# Mutants of a minibinder against a Leptospira Gam-like protein

Target, the Gam-like protein from Leptospira interrogans: MFGNVDTVRERFALSEKQLDEISKINEKHKKEHLKWLQKISPIEIKLEGLLMEPNVDLVKIRKLLVEIGKYSAEIRINQISHRLAIEKVLTQDQKSKIKEQRPESKFPVNLFSPERIILPIQGILH

Starting minibinder: SRRERLLEIAREVIDDYEDDPEAREELYDVMEEWLDYAIYIDDVTEDEVRYMTPYELIAYVADQR

Structure prediction before any mutation:
């Protein structure tokens, strides 16, 4: 069933010790991710309610959008921290195999892209 | 579409690290969920998908033991 992941494990030469450490890192990342998601969800519900009012209050809406942006940044920081923690577990040889792909935009330069403003609800609750 | 192009990139990376068709399909689903989330929260570039996919695979296999 999951024995098929042995190829990935073999390709990167991951030791049992490394896998154990990464599993602990994953656990910390998932807890922090859930924390920030739990802060965003009620704000999105409130924002939807304010947008449906006959007198839309742009002052309140602006405040909620700023808070959503704040928590989205924390989620992005958590993603970066997760990757960096995994990198610390890997050997230099293992990391060089990944870097051969030359990541030119390790941090997205289009943070102000219009596509980023679209916030679909799905994808997080799987 | 942009989403389909990003998925194609993730699949190309997965195919480089996994040769079993059934395992590939499992990893494709993992990355599709990741991409939908990444697009939802903080848009991603093609280079970012290419770079991040190995790390997401490594994280995934660590949890499958």

All structures and binding effects described here were computed, and none was measured.

1. D19S left predicted binding essentially unchanged. Asp19, in the loop after the binder's first helix, had only grazed the target's Thr7, and serine found no lasting partner. This peripheral carboxylate appeared to contribute little. The starting design remained the running best.

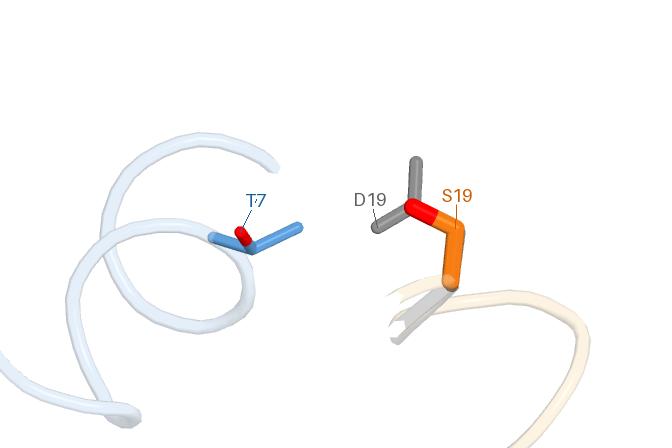
D19S beside target Thr7, with the old side chain in gray, the new one in orange and target residues in blue. Only one of the repeated predictions is pictured each time, with dashes for its possible hydrogen bonds; the text follows the consensus of the predictions, so the two can differ.

2. With E48W, predicted binding was again about the same, and the change was not kept. Glu48, in binder helix 3, had formed a salt bridge with target Arg76 and rested against Pro108. Tryptophan gave these up and merely brushed target Gln79 and Ile80, while binder Val61 gained contact with target Arg9. The salt bridge seemed dispensable, perhaps because the binder's Asp42 also paired with Arg76 in the starting design.

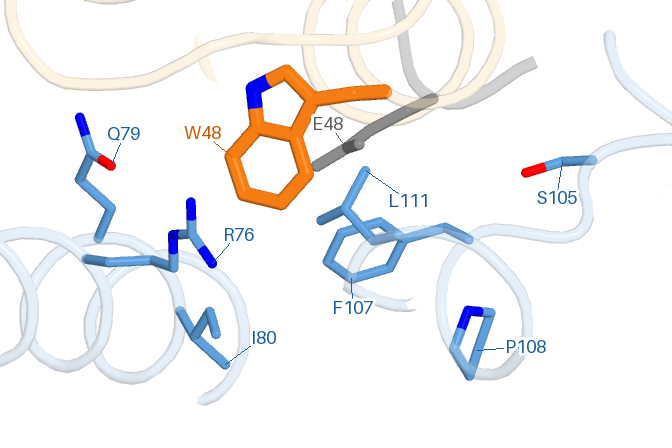
E48W with target Arg76, Gln79, Ile80 and Pro108.

3. Y51E+M52Q came out level in the prediction and was set aside. In binder helix 3, Tyr51 had lain against target Arg83, Ile98 and Lys106 and hydrogen-bonded to Glu87, while Met52 had touched Arg83. Both replacements engaged that arginine, Glu51 through packing and a salt bridge and Gln52 through a hydrogen bond. The polar pairing may have offset the loss of the broad aromatic contact.

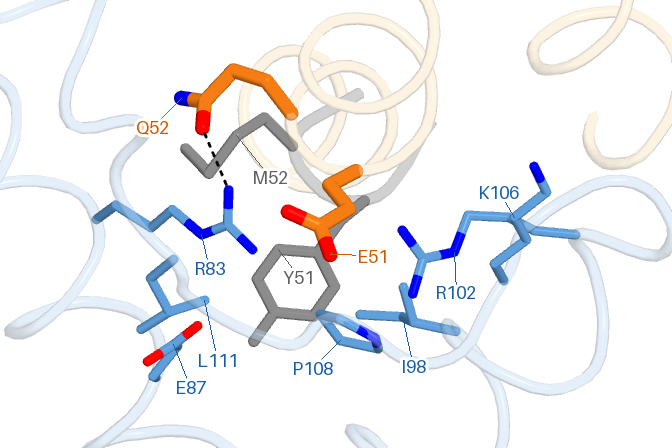
Y51E+M52Q with target Arg83, Glu87, Ile98 and Lys106.

4. Y51H+D63L was a far poorer predicted binder and was discarded. It could not be placed reliably on the target, so only the old contacts were informative. Besides replacing Tyr51, it removed Asp63, near the end of binder helix 3, which had hydrogen-bonded to target Ser23 and Asn26 and formed a salt bridge with Lys30. Leucine can do neither, a plausible cost, although the histidine may have contributed too.

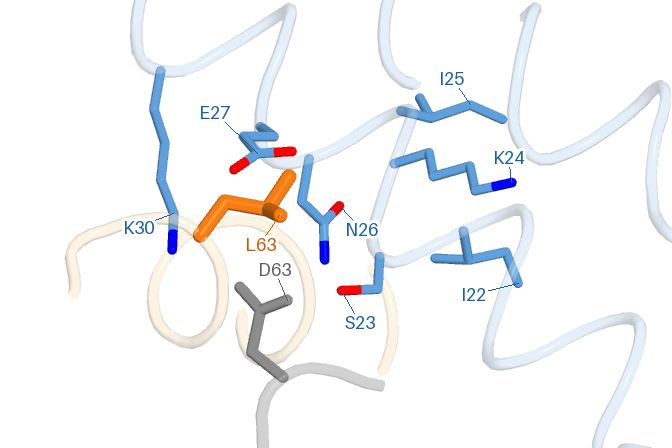
D63L laid onto the earlier design's pose, with target Ser23, Asn26 and Lys30.

5. For E33R+R50K, predicted binding was greatly reduced, with no dependable arrangement of the complex. Glu33 in binder helix 2 had made no steady contact, and Arg50 in helix 3 had only skimmed target Gln101. These sparse contacts did not explain the loss, and the starting design stayed in place.

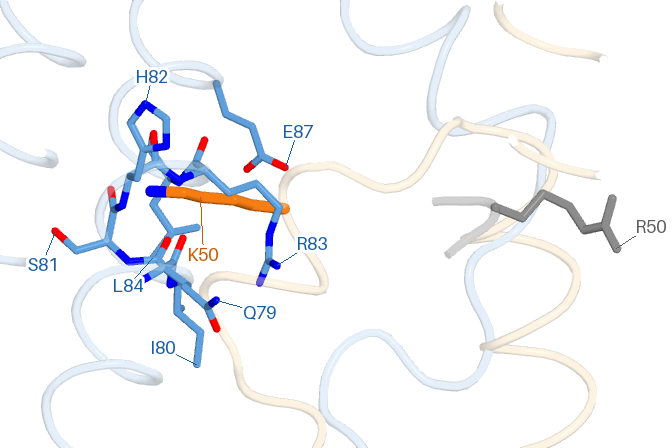
R50K laid onto the earlier design's pose, with target Gln79, Arg83 and Glu87.

6. L57F+I58F came out behind in the prediction and was dropped. Both changes enlarged hydrophobic side chains in binder helix 3. Phe57 settled against target Val8, which leucine had hardly reached. Phe58 kept the isoleucine's contacts with target Phe12 and Leu14 and extended to Leu90 and Ile98, and binder Ala62 gained contact with target Ser23. Touching more of the target was therefore not enough; the rigid rings may have fitted this nonpolar patch less comfortably than the aliphatic pair.

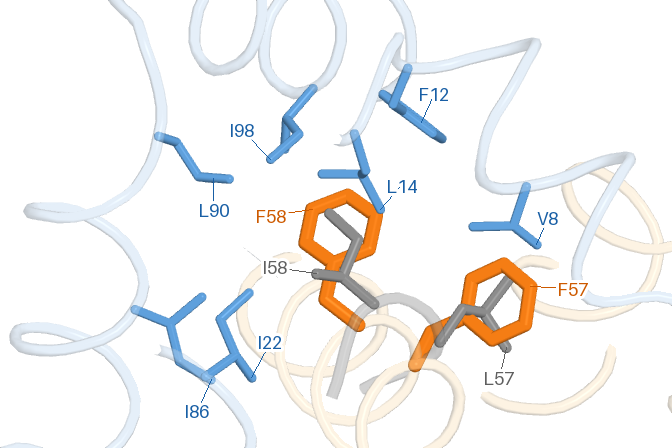
L57F+I58F with target Val8, Phe12, Leu14, Leu90 and Ile98.

7. Y40R+R50G fell far behind in the prediction, gave no trustworthy pose and was rejected. Tyr40, in binder helix 2, had hydrogen-bonded to target Glu44, and Arg50 had been marginal to the interface. Glycine tends to destabilize helices, but that could not account for the similar result with lysine in mutant 5. Arg50 may have mattered in a way its contacts did not show, or the accompanying changes may have been responsible.

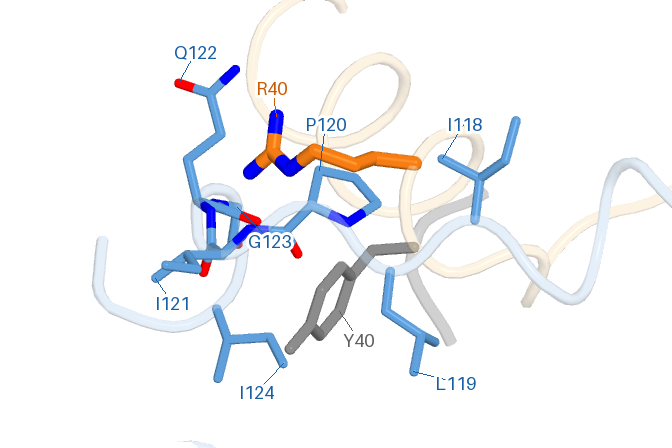
Y40R laid onto the earlier design's pose, with target residues Ile118 to Ile124.

8. Predicted binding was sharply reduced by Y17W+A62T, which was not retained. Tyr17, in binder helix 1, had rested on target Arg11 and Phe12 and hydrogen-bonded to Gln101. Ala62, in helix 3, had sat against target Leu19 and Ile22. Both replacements were bulkier, and threonine is also less suited to a helix. Crowding at either site was possible, but there was no reliable modelled complex in which to check.

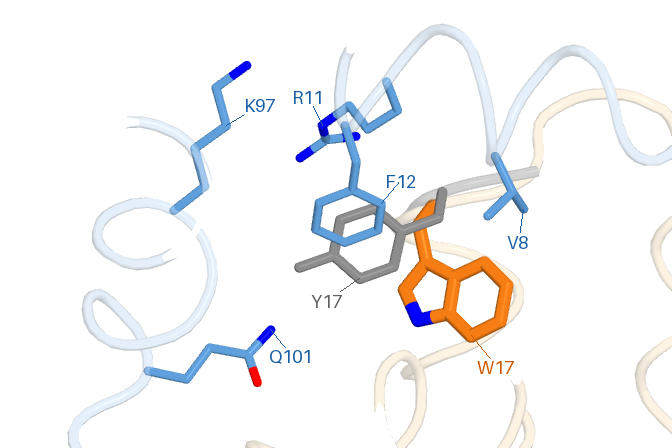
Y17W laid onto the earlier design's pose, with target Val8, Arg11, Phe12 and Gln101.

9. A62P was a much poorer predicted binder, with no well-defined placement, and was also discarded. Proline lacks the amide hydrogen needed for helical hydrogen bonding. It probably distorted the end of binder helix 3, disturbing both the alanine's seat on target Leu19 and Ile22 and the neighbouring polar contacts of binder Asp63 and Arg65.

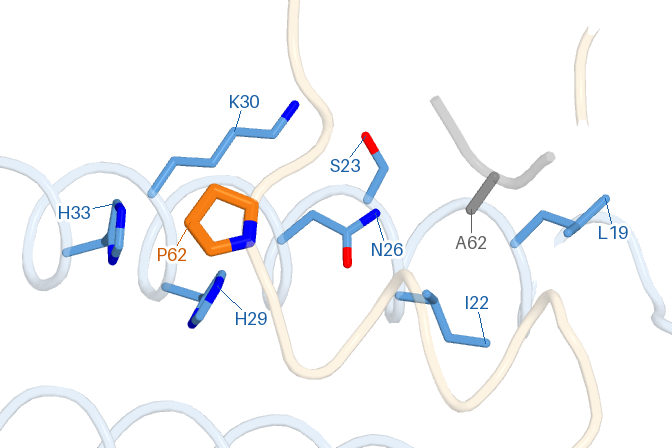
A62P laid onto the earlier design's pose, with target Leu19, Ile22, Ser23 and Asn26.

10. Y17L+A38S improved predicted binding and became the running best. Binder Leu17 lost the tyrosine's contact with target Arg11 and its hydrogen bond to Gln101, but packed against Phe12 and Gln101. In binder helix 2, where Ala38 had lacked a steady partner, serine hydrogen-bonded to target Gln79. Binder Ala23 and Arg50 also gained contacts, with target Val5 and Arg102 respectively. The smaller side chain at 17, the added hydroxyl at 38, or both could have helped.

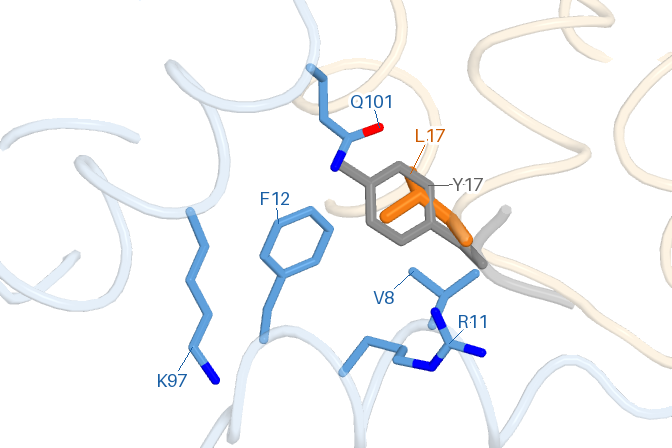
Y17L with target Val8, Arg11, Phe12 and Gln101.

11. P54V came out ahead in the prediction and was carried forward. In the running best, Pro54 of binder helix 3 touched target Ile98 and Gln101; valine kept these and reached Phe12 as well. The binder shifted as a whole. Its Leu17 moved from target Phe12 and Gln101 to Val8, and its Asp16 lost a backbone hydrogen bond to target Arg11. In helix 2, Glu33 gained a hydrogen bond to target His33, and Trp34 met target Gln79. Valine probably suited the nonpolar patch, though freeing the backbone from proline may also have helped.

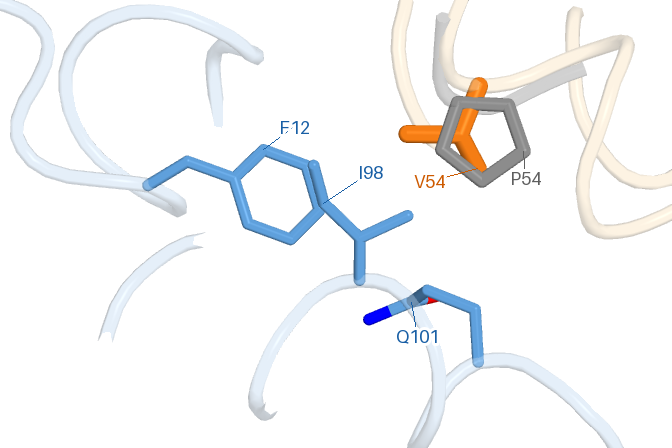
P54V with target Phe12, Ile98 and Gln101.

12. A62R+R65E greatly reduced predicted binding, left the pose uncertain and was not adopted. Binder Ala62 had fitted against target Leu19, Ile22 and Ser23, probably leaving little room for arginine. The binder's terminal Arg65 had formed salt bridges with target Glu16 and Asp20 and hydrogen-bonded to the Leu19 backbone. Glutamate there would be expected to turn attraction into repulsion. Either change could have been enough.

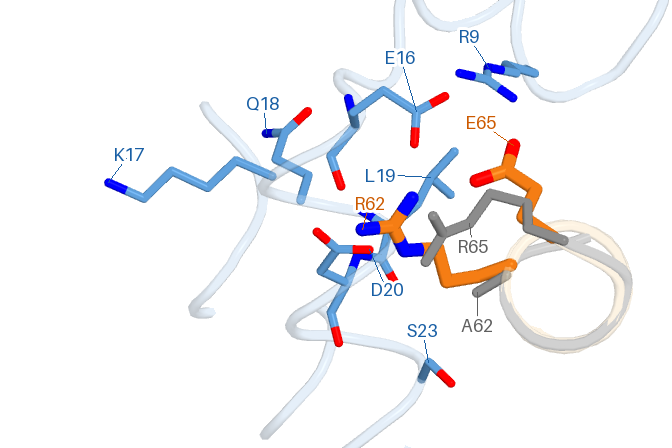
A62R+R65E laid onto the earlier design's pose, with target Glu16, Leu19, Asp20 and Ser23.

13. D47N made no appreciable difference to predicted binding, so Asp47 was retained. This residue of binder helix 3 had lightly touched target Arg102, whereas asparagine lightly touched Gln101, and binder Arg50 lost its contact with Arg102. In this background the negative charge seemed to count for little.

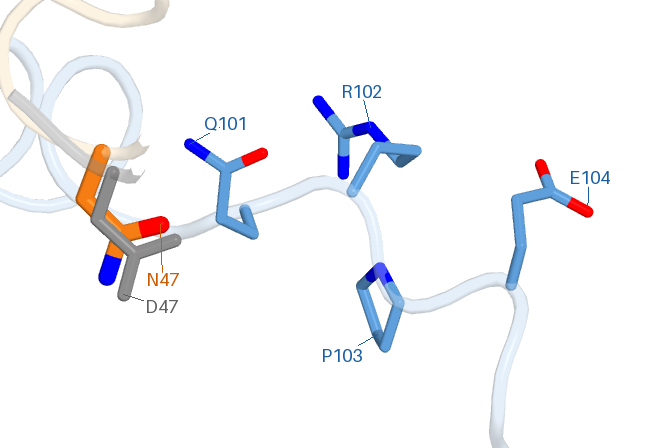
D47N with target Gln101, Arg102, Pro103 and Glu104.

14. W34I+Y51E was a better predicted binder and took over as the running best. In binder helix 2, Ile34 preserved the tryptophan's contact with target Gln79 using less bulk. Tyr51 by then touched only target Ile98, and glutamate replaced that contact with a salt bridge to Lys99, despite lying near the like-charged Glu87. Binder Ile41 gained packing on target Ser72 and Ala73, Leu17 returned from target Val8 to Gln101, and Met52 left target Arg83. The salt bridge may have helped, but Y51E had brought no gain in mutant 3, so the background or W34I could have been decisive.

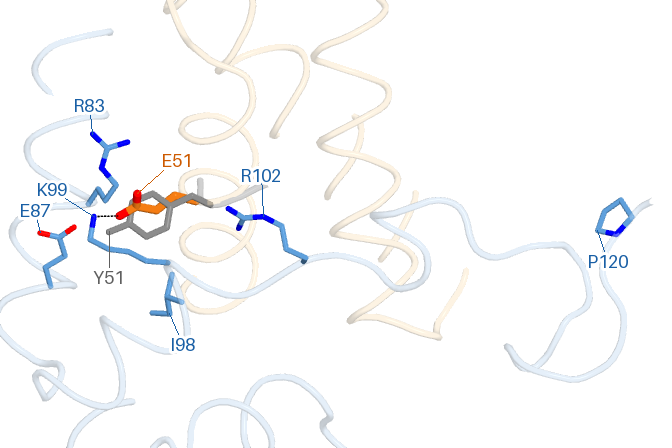
Y51E with target Arg83, Glu87, Ile98 and Lys99.

15. With D63A, predicted binding was reduced, and the aspartate stayed. Alanine scarcely reached target Asn26, giving up the hydrogen bonds to Ser23 and Asn26 and the salt bridge to Lys30. Farther away, binder Glu51 still touched target Lys99 but lost its salt bridge. This single change supported the inference from mutant 4 that the site favored a carboxylate over a nonpolar side chain.

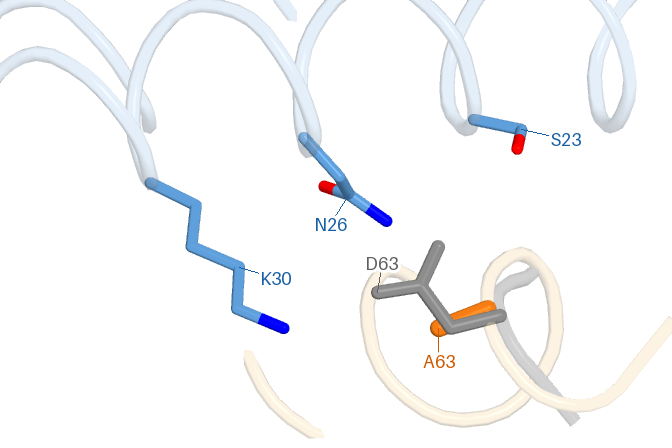
D63A with target Ser23, Asn26 and Lys30.

16. L17Y+A59H came out far behind in the prediction and was not kept. The restored binder Tyr17 lay against target Val8, Arg11 and Phe12 and hydrogen-bonded to Gln101. In helix 3, His59 kept the alanine's backbone hydrogen bond to target Asn26 and added packing on Asn26, His82 and Ile86. Binder Asp19 and Ile58 gained contacts with target Val5 and Val8, but Asp16 lost its hydrogen bond to target Gln101, Ser38 lost its bond to Arg76, and Ile34 left Gln79. The larger side chains may have levered helix 2 away, though their effects could not be separated.

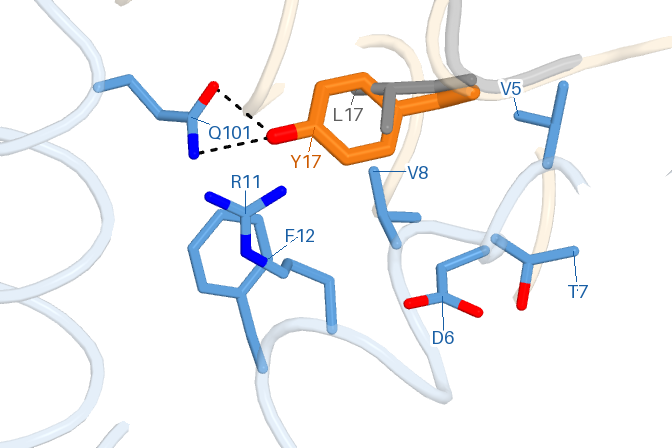
L17Y, with the old binder laid onto the new pose, beside target Val8, Arg11, Phe12 and Gln101.

The best design overall was mutant 14, carrying Y17L+W34I+A38S+Y51E+P54V. It was a far better predicted binder than the starting design, and its interface was modelled with confidence.

Final sequence: SRRERLLEIAREVIDDLEDDPEAREELYDVMEEILDYSIYIDDVTEDEVREMTVYELIAYVADQR

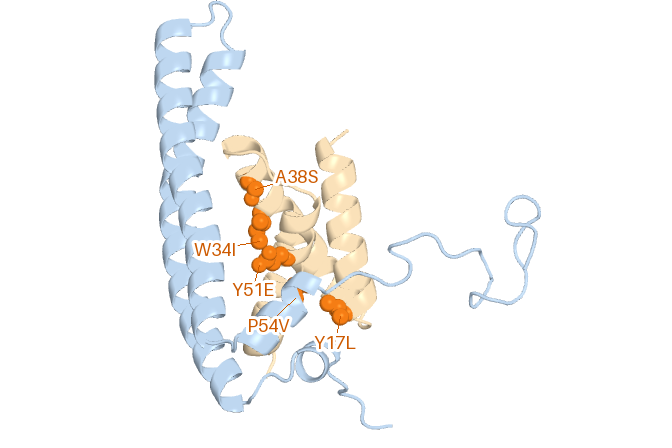
The final complex, with the target in pale blue, the binder in pale orange and the side chains that differ from the start as orange spheres.

For this target, the predictions favored a binder whose third helix laid moderately sized aliphatic side chains, Val54, Leu57, Ile58 and Val61, across the target's Val8, Phe12, Leu14 and Ile98. Binder Tyr55 added packing around target Ile86 and Leu90 and a hydrogen bond to Glu87. The end of that helix combined close fit with complementary charge: small alanines at 59 and 62, Asp63 facing target Ser23, Asn26 and Lys30, and the terminal Arg65 facing target Glu16 and Asp20.

Along helix 2, binder Tyr37, Tyr40 and Ile41 covered the target surface around Ser72, while Ser38 and the nearby Asp42 engaged target Arg76. Binder Leu17, Ile34, Ser38 and Glu51 belonged to the favored combination, but each arrived with another change, and only valine at 54 was shown to improve predicted binding on its own. Positions 19, 47 and 48 tolerated the replacements tried.

The predictions argued most directly against proline at binder position 62 and removal of the carboxylate at 63. On the weaker evidence of paired changes, they also disfavored added bulk at 59 or 62, phenylalanines at 57 and 58, a return to an aromatic residue at 17, replacement of Arg50 and charge reversal at 65.